Substitutions in an antibody Fv against an H-NS-like protein

The target was a DNA-binding protein H-NS-like C-terminal domain-containing protein from unclassified Alphaproteobacteria: MASKLPNIDNLSLPDLNELAARVQKAIAARKDEAKAEALNKLKALASAEGFSLDELMGKGPGGRRQRSDKGMKLKAKYVGPNGETYTGRGPTPKWLRTLERRGEKRDKFLVK

The starting binder was an antibody Fv: VH: EVQLVESGGGLVQPGGSLRLSCAASGFTYPVPSENWVRQAPGKGLEWVANILTLTDVIYYVDSVRGRFTISRDNAKNSLYLQMNSLRAEDTAVYYCARHGPIPGSGGASYIQYWGQGTLVTVSS VL: DIQMTQSPSTLSASVGDRVTITCRASQSDIDNLAWYQQKPRKAPKLLIYKASNLQSGVPSRFSGSGSGTEFTLTISSLQPDDFATYYCQQQDDIPWTFGGGTKVEIK

Computed backbone of the complex, before any changes:
């Protein structure tokens, strides 16, 4: 779609304020839609691996939320020999279980 | 264009030492592991050693452990293999090899980039 | 150590033939299996990763399949450029062992 932004140079101050409010509302709505879509993709990915999203996010039975909501980002905490990543949350991945079975300590693979 | 160039191969007597170098160029992303793989004349491939680039964890195949030392120089973007107490069975073309880029999804990458190889001959 | 047994060791085929190469692991539960092509005096080239994924730039006549302990590389219609030696490799457990190789020759 090839569209031009409207000319706003001659709008009154009240009209400019109304336009700004409409723009902010539209932005918020699109962000909400994007978040819902991203969440659905994350749920599908977790389910494909045999988990619920709650299990991967560290929620336990009883619905108590972990402290993941204070601006914390999901980051790789450990990196394996083939570049495999693990946040430290949720079930231990096979690549790390294999290393631990041969006697390795997981702290050796911690990204500092 | 990414490139790996091995050097330092040659003829050495049993019990001798040799140091292989691998200069890398054109890599703009971190890779999870840097490897040495060897191939004896007329034989198959054998993985020898690696170093994990983010953690500096090192692994060796059993036949070289205690005799070979892998190391890196990040400033020169170079990988090394110090080979001591060399034996006739260490005779091979030695390849420097790197995994592909670290995947964002948490999956594995695979050995993807290879140098041309450098020949090490251990003979009386 | 995980042993990788490749068969056949040598295969004679004509251009246009369907070629199948088998790789068998000594332990089950192999996820990270790769296939490499090597021509004389050249470094190996990655063809297939994670058993069945085609590496970028590799012709679609190459395919991989299998899981667990048995894996296959298939060339659906052999071309002159495909006469080479093929290796499988597991990357699940150190040391990352290769199969013994399969040399594909002109019949």
């Amino acid at each position: 779609m090839a569209s031009k932004l409207p000319n706003i140079d001659n709008l009154s101050l009240p009209d400019l304020n109304e336009l700004a409010a409409r723009v902010q509302k539209a932005i918020a709505a699109r962000k909400d839609e994007a978040k819902a879509e991203a969440l659905n993709k994350l749920k599908a990915l977790a389910s494909a691996e045999g988990f619920s999203l709650d299990e991967l996010m560290g929620k336990g039975p009883g619905g108590r939320r972990q402290r993941s909501d204070k601006g914390m980002k999901l980051k790789a905490k450990y990196v394996g020999p083939n570049g495999e990543t693990y946040t430290g949350r949720g079930p231990t991945p096979k690549w790390l279980r294999t290393l631990e079975r041969r006697g390795e300590k997981r702290d050796k693979f911690l990204v500092k | 264009e990414v490139q790996l160039v091995e050097s330092g191969g040659g003829l050495v007597q049993p019990g001798g030492s040799l140091r292989l170098s691998c200069a890398a160029s054109g890599f703009t992303y971190p890779v999870p592991s840097e490897n040495w793989v060897r191939q004896a004349p007329g034989k198959g491939l054998e993985w020898v050693a690696n170093i994990l680039t983010l953690t500096d964890v090192i692994y060796y195949v059993d036949s070289v452990r205690g005799r070979f030392t892998i190391s890196r120089d990040n400033a020169k973007n170079s990988l090394y293999l110090q080979m001591n107490s060399l034996r006739a069975e260490d005779t091979a073309v030695y390849y420097c090899a790197r995994h592909g880029p670290i995947p964002g999804s948490g999956g594995a990458s695979y050995i993807q980039y290879w140098g041309q190889g450098t020949l090490v001959t251990v003979s009386s | 150590d995980i042993q990788m047994t490749q068969s056949p060791s040598t295969l004679s085929a004509s251009v246009g033939d369907r070629v199948t190469i088998t790789c068998r692991a000594s332990q089950s539960d192999i996820d990270n299996l790769a296939w490499y092509q090597q021509k004389p005096r050249k470094a190996p080239k990655l063809l297939i990763y994670k058993a069945s994924n085609l590496q970028s730039g590799v012709p679609s006549r190459f395919s991989g399949s299998g899981s667990g302990t048995e894996f296959t590389l298939t060339i659906s219609s052999l071309q002159p450029d495909d006469f080479a030696t093929y290796y499988c490799q597991q990357q699940d457990d150190i040391p990352w062992t290769f199969g013994g190789g399969t040399k594909v020759e002109i019949k």

The site centred on target Pro81 and Asn82, in a loop between two strands, with Lys94, Thr98, Arg102 and Phe109 on nearby helices. Binder residues carry H: or L: for the heavy or light chain, numbered sequentially along each, and target residues have no prefix. All structures and outcomes came from computed predictions, not measurements. Each candidate was compared with the parent sequence, the best design up to that point.

The first candidate combined H:G106L and L:D31G. H:Gly106 had shared a backbone hydrogen bond with Thr85, and L:Asp31 a salt bridge with Lys94. The predicted outcome was a loss. The binder shifted, and neither new residue held a steady contact. Glycine cannot pair with lysine's charge, and leucine may have disturbed the CDR-H3 backbone.

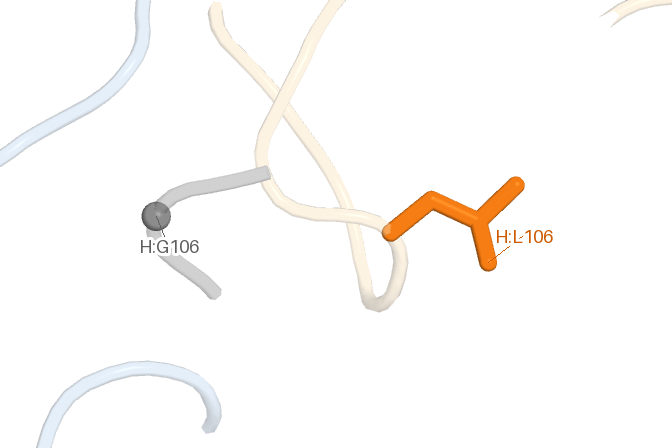
H:G106L, with the old binder overlaid on the new pose and no target residue near enough to draw; close-ups show old side chains gray, new ones orange and target residues blue. Only one of the repeated predictions is pictured each time, with dashes for its possible hydrogen bonds; the text follows the consensus of the predictions, so the two can differ.

Next, H:P32A and H:L52Y replaced a proline resting on Asn82 and Gly83 and a leucine against Pro81 and Phe109. Binding was predicted to go down sharply. The binder could not be placed reliably, so crowding by the larger tyrosine was only a possible explanation.

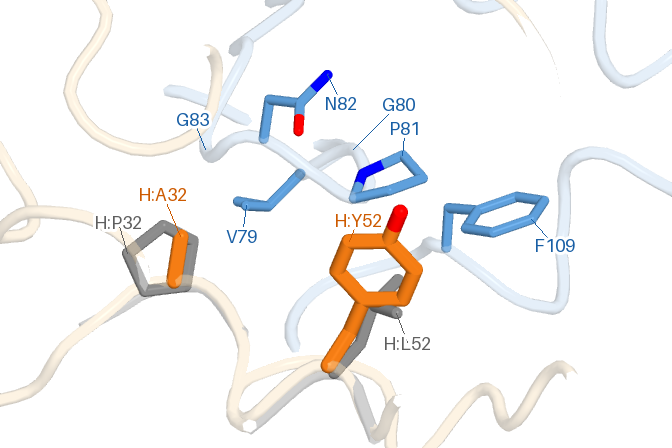
H:L52Y and H:P32A on the earlier pose, near Pro81, Asn82, Gly83 and Phe109.

H:L52Y was then combined with L:I30M and L:D92S, at light-chain positions that had grazed Lys94 and, for the aspartate, Thr98. The model expected binding to fall steeply and found no dependable arrangement. The tyrosine, shared with the previous candidate, became a suspect, although it had not been tested alone.

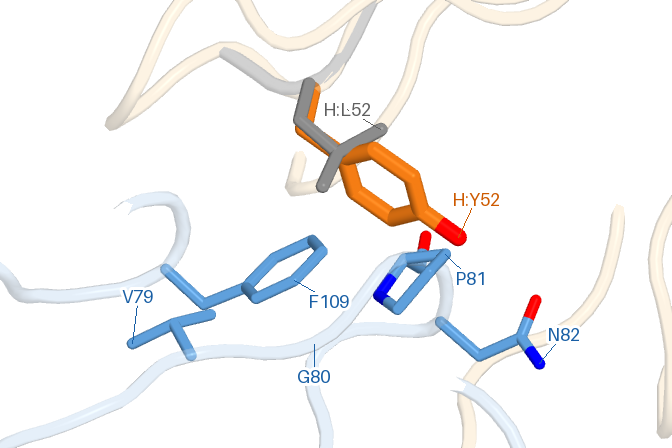
H:L52Y on the earlier pose, beside Gly80, Pro81 and Phe109.

Another candidate carried H:S109N, L:D29E and L:Q91Y. H:Ser109 and L:Gln91 had hydrogen-bonded to Asn82, and the L:Asp29 backbone to Lys94. The computed result was a large loss, with the binder's position left uncertain. Enlarging two partners of Asn82 together may have disrupted a closely fitted polar network.

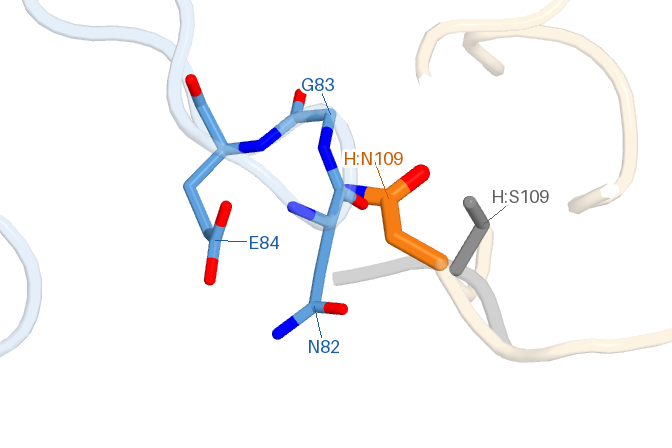
H:S109N on the earlier pose, with Asn82, Gly83 and Glu84.

H:L54Q and H:G104R changed a leucine lying against Val79 and a CDR-H3 glycine without a steady partner. Predicted binding went up, and this candidate became the parent sequence. Glutamine still lay against Val79, while arginine found no lasting contact. Elsewhere, L:Ser52 and L:Ser60 gained backbone hydrogen bonds to Lys43 and Asn40, respectively, so the benefit may have been indirect.

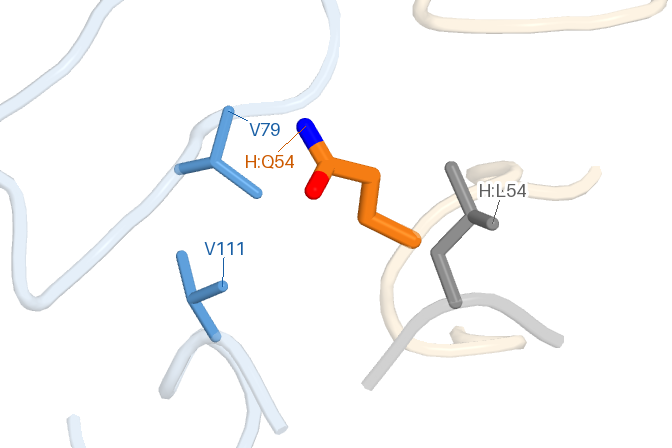
H:L54Q beside Val79 and Val111.

H:R104P then replaced that arginine, while L:W96Y changed a tryptophan covering Pro81 and Asn82. Binding was expected to hold, and the parent sequence stayed. In a shifted pose, the proline had no steady partner and the tyrosine touched only Pro81. A smaller aromatic ring apparently sufficed in this pairing.

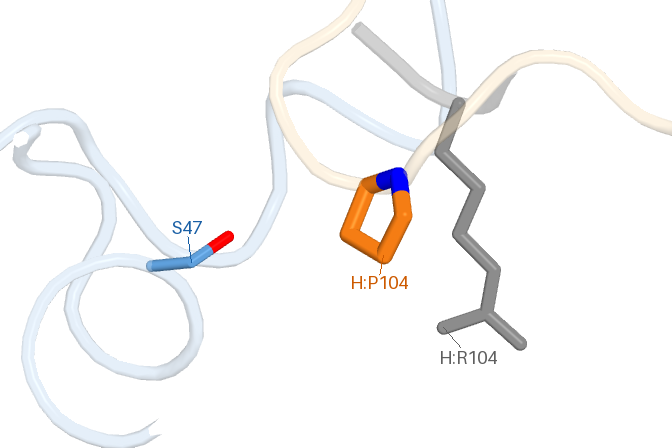
H:R104P near Ser47, with the old binder overlaid on the new pose.

The next pair was H:Y59F and L:L54Y. H:Tyr59 had leaned on Glu104 and hydrogen-bonded to it, while L:Leu54 had brushed Asn40, Lys43, Ala44 and Ser47. The predicted outcome was a gain, and both substitutions were carried forward. H:Phe59 gave up the hydrogen bond but nestled against Leu99, Glu104 and Phe109, a largely hydrophobic patch that plausibly suited a ring without a hydroxyl. L:Tyr54 settled on Asn40 and Lys43, and L:Ser52 lost its bond to Lys43.

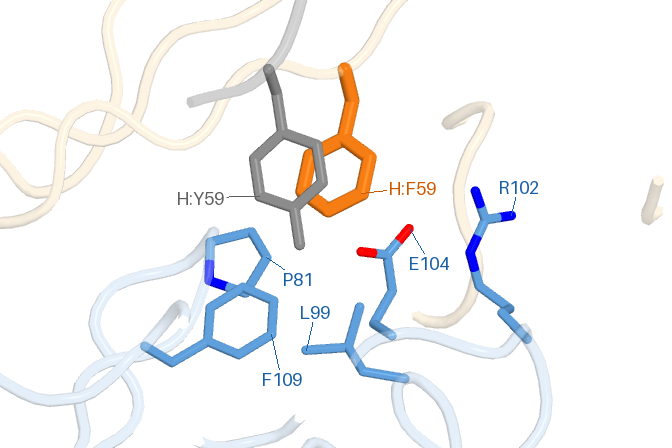
H:Y59F among Pro81, Leu99, Arg102, Glu104 and Phe109.

H:L52D, L:S56Y and L:W96T came together. H:Leu52 had covered Gly80, Pro81 and Phe109, L:Ser56 had skimmed Ala44, and L:Trp96 had met Pro81 and Asn82. Modelled binding went far down, and no reliable complex emerged. Putting a charge against a nonpolar surface and removing a broad ring were both likely costs.

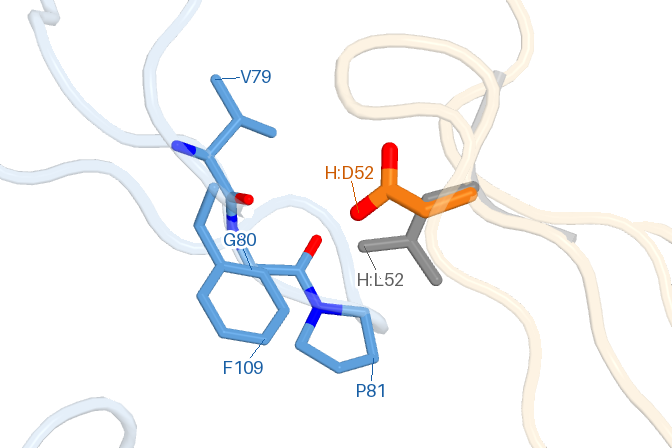
H:L52D on the earlier pose, facing Val79, Gly80, Pro81 and Phe109.

H:L52I and L:D92S changed the same leucine and the aspartate at the edge of Lys94 and Thr98. The model expected binding to hold, and neither was kept. Isoleucine preserved leucine's contacts, as suited its similar size and chemistry, while serine only grazed Thr98. The pose moved, bringing H:Phe59 onto Pro81 and H:Pro32 off Asn82.

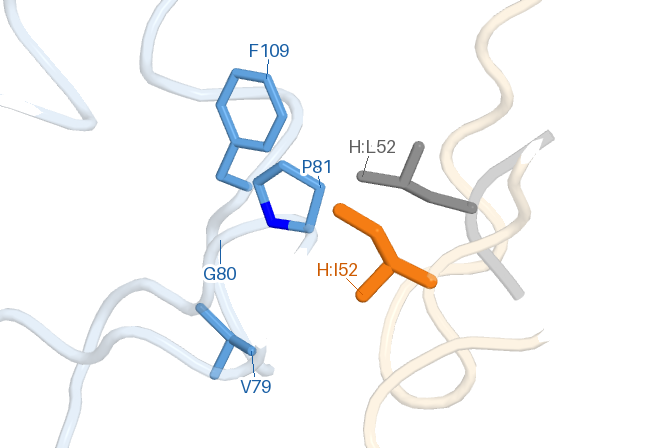
H:L52I with Val79, Gly80, Pro81 and Phe109.

H:L52Y was next paired with L:Y54N, which replaced the ring on Asn40 and Lys43. The prediction was a large loss. H:Tyr52 still reached Gly80, Pro81 and Phe109, whereas L:Asn54 had no stable contact. The lost light-chain packing may have mattered, but every candidate with H:Tyr52 had fared badly, suggesting that it touched the same residues with a poorer fit.

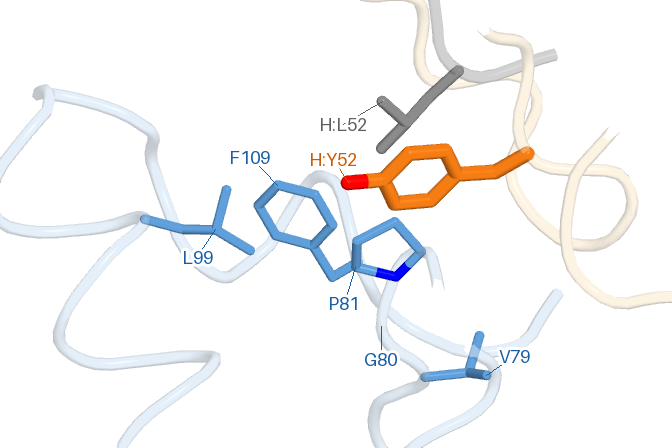
H:L52Y with Val79, Gly80, Pro81, Leu99 and Phe109.

H:L52P and H:H99Y altered that leucine and a histidine that packed against and hydrogen-bonded to Asn82. Binding was predicted to go down. Tyrosine kept both kinds of contact, but proline left the hydrophobic patch, the likelier cause. H:Pro32 also lost its packing on Asn82, and H:Ser109 a hydrogen bond to it. New bonds from H:Asn50 to Pro81 and H:Gln54 to Lys112 apparently did not compensate.

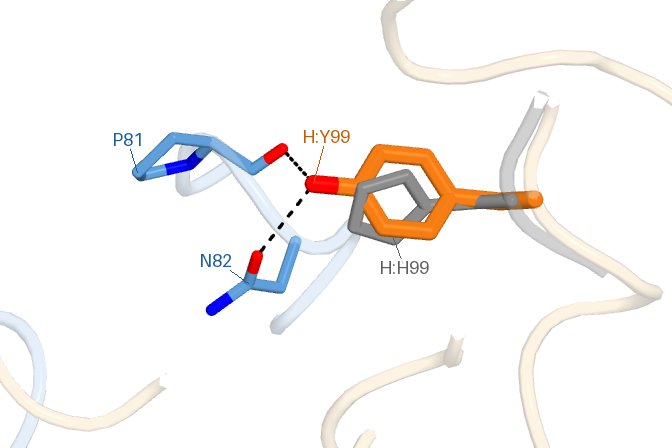
H:H99Y beside Pro81 and Asn82, with the old binder overlaid on the new pose.

H:S105G changed a serine with no steady partner, and L:Y54L returned the tyrosine on Asn40 and Lys43 to leucine. Binding was expected to hold, leaving the parent sequence in place. Glycine stayed unengaged, while leucine met Ala44 and made a backbone hydrogen bond to Ser47. This tolerance suggested that H:Y59F had supplied more of the earlier gain than L:L54Y.

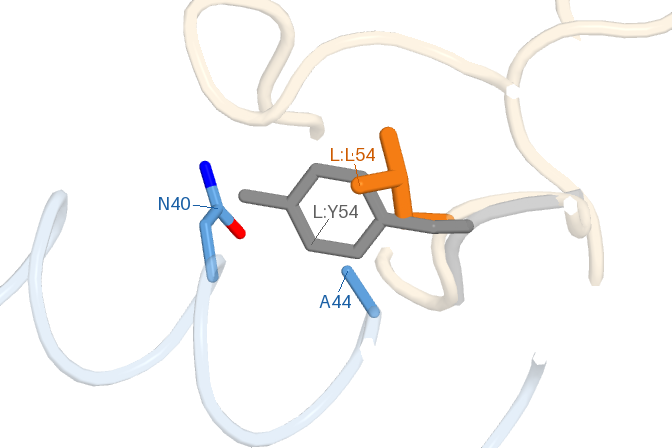
L:Y54L near Asn40 and Ala44, with the old binder overlaid on the new pose.

Another candidate joined H:L52I, on the Pro81 and Phe109 patch, to L:D29T and L:D93Y. L:Asp29 had bonded to Lys94 through its backbone, and L:Asp93 had rested on Thr98. The computed outcome was a gain, and all three entered the parent sequence. Isoleucine and threonine kept the old contacts, while L:Tyr93 spanned Thr98 and Lys94, perhaps using lysine's hydrocarbon stem. As the binder shifted, H:Gln54 and H:Thr55 reached Val111 and H:Phe59 reached Pro81, while H:Pro32 left Asn82 and L:Tyr54 left Asn40. No single substitution could be credited.

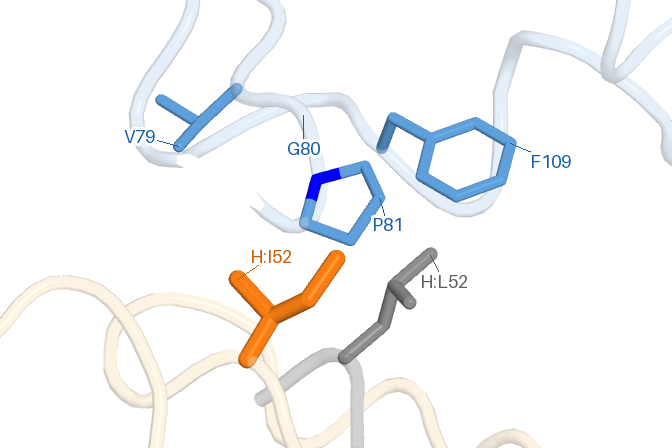
H:L52I against Val79, Gly80, Pro81 and Phe109.

H:S109K, L:I30Y and L:D31E followed. H:Ser109 had shared a backbone hydrogen bond with Asn82, while L:Ile30 had brushed Lys94 and L:Asp31 had formed a salt bridge with it. Predicted binding went down sharply, with no trustworthy placement. All three side chains grew, so crowding was plausible.

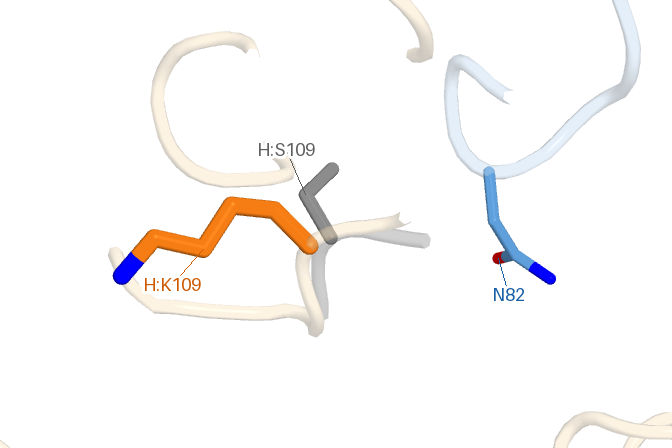
H:S109K on the earlier pose, next to Asn82.

H:S33W and H:F59K replaced a serine bonded to the Pro81 backbone and the ring among Pro81, Leu99, Glu104 and Phe109. The model expected a steep fall and could not settle on a pose. Tryptophan probably overfilled the serine's space, and charged lysine seemed ill suited to the ring's mostly nonpolar surroundings.

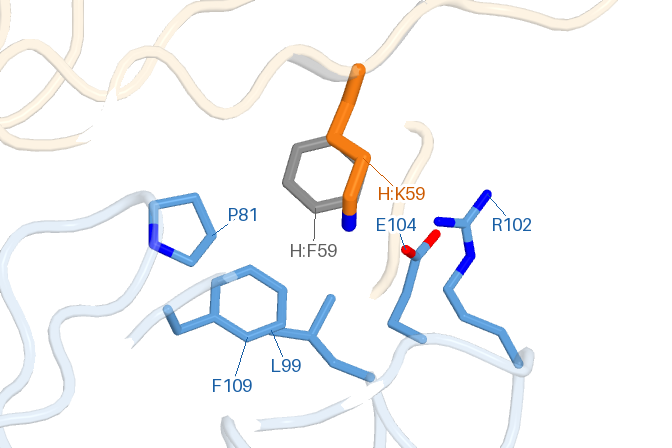
H:F59K on the earlier pose, among Pro81, Leu99, Arg102, Glu104 and Phe109.

H:P32L, H:G106D and L:Y93M changed the proline on Gly83, a glycine by then lacking steady contact, and the tyrosine on Lys94 and Thr98. The predicted result was a large loss. Leucine retained Gly83 and aspartate hydrogen-bonded to Thr85, but methionine kept only Thr98. The shifted binder lost its Val111 packing and the bond from H:His99 to Asn82. These losses probably outweighed the gains, which included L:Ile94 contacts with Pro81 and Arg102.

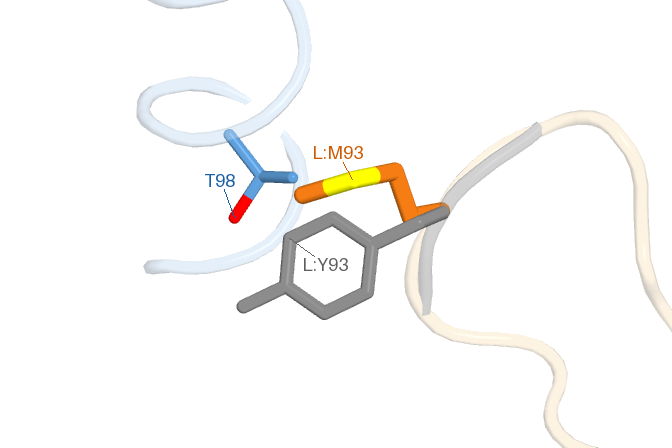
L:Y93M beside Thr98, with the old binder overlaid on the new pose.

H:S105E and H:A108R replaced the unengaged serine and an alanine against Glu84. Modelled binding stayed flat, and neither was adopted. Glutamate found no steady partner. Arginine lay along Asn82 and Glu84 without forming a salt bridge, which may explain why its charge brought no evident benefit.

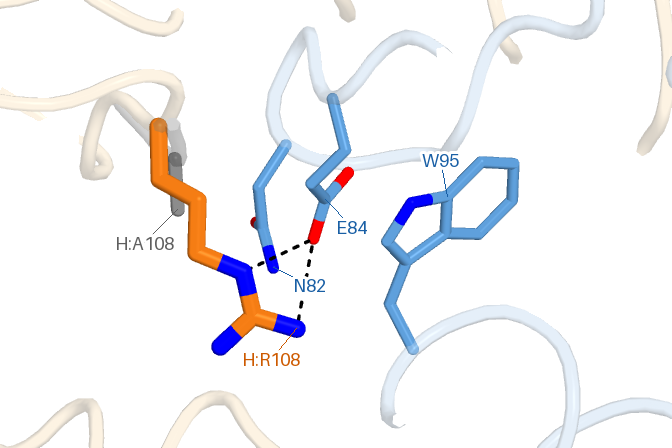
H:A108R with Asn82, Glu84 and Trp95, the old binder overlaid on the new pose.

The best design carried H:L52I, H:L54Q, H:Y59F, H:G104R, L:D29T, L:L54Y and L:D93Y. It had a confidently modelled interface and was predicted to bind far better than the start: VH: EVQLVESGGGLVQPGGSLRLSCAASGFTYPVPSENWVRQAPGKGLEWVANIITQTDVIFYVDSVRGRFTISRDNAKNSLYLQMNSLRAEDTAVYYCARHGPIPRSGGASYIQYWGQGTLVTVSS VL: DIQMTQSPSTLSASVGDRVTITCRASQSTIDNLAWYQQKPRKAPKLLIYKASNYQSGVPSRFSGSGSGTEFTLTISSLQPDDFATYYCQQQDYIPWTFGGGTKVEIK

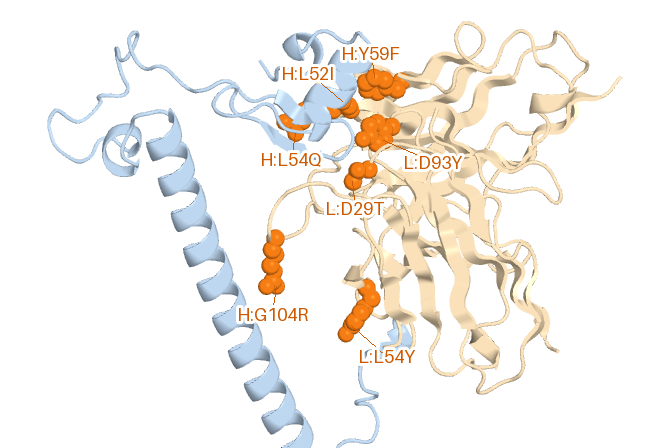
The whole final complex, with the target pale blue, the binder pale orange and side chains that differ from the start as orange spheres.

Overall, the predictions favored hydrophobic cover for Pro81 and Phe109: leucine or isoleucine at H:52, phenylalanine at H:59 and an aromatic ring at L:96. They favored keeping the hydrogen bonds from H:Ser33 to Pro81 and from H:His99, H:Ser109 and L:Gln91 to Asn82. On the helix, the preferred design paired L:Asp31 and L:Asp92 with Lys94 and laid L:Tyr93 across Lys94 and Thr98. Positions H:104 and H:105 appeared tolerant. Although substitutions were always tested in groups, the predictions argued against tyrosine, aspartate or proline at H:52, lysine at H:59, removing the acid at L:31, and extra bulk at H:33, H:109 or L:91.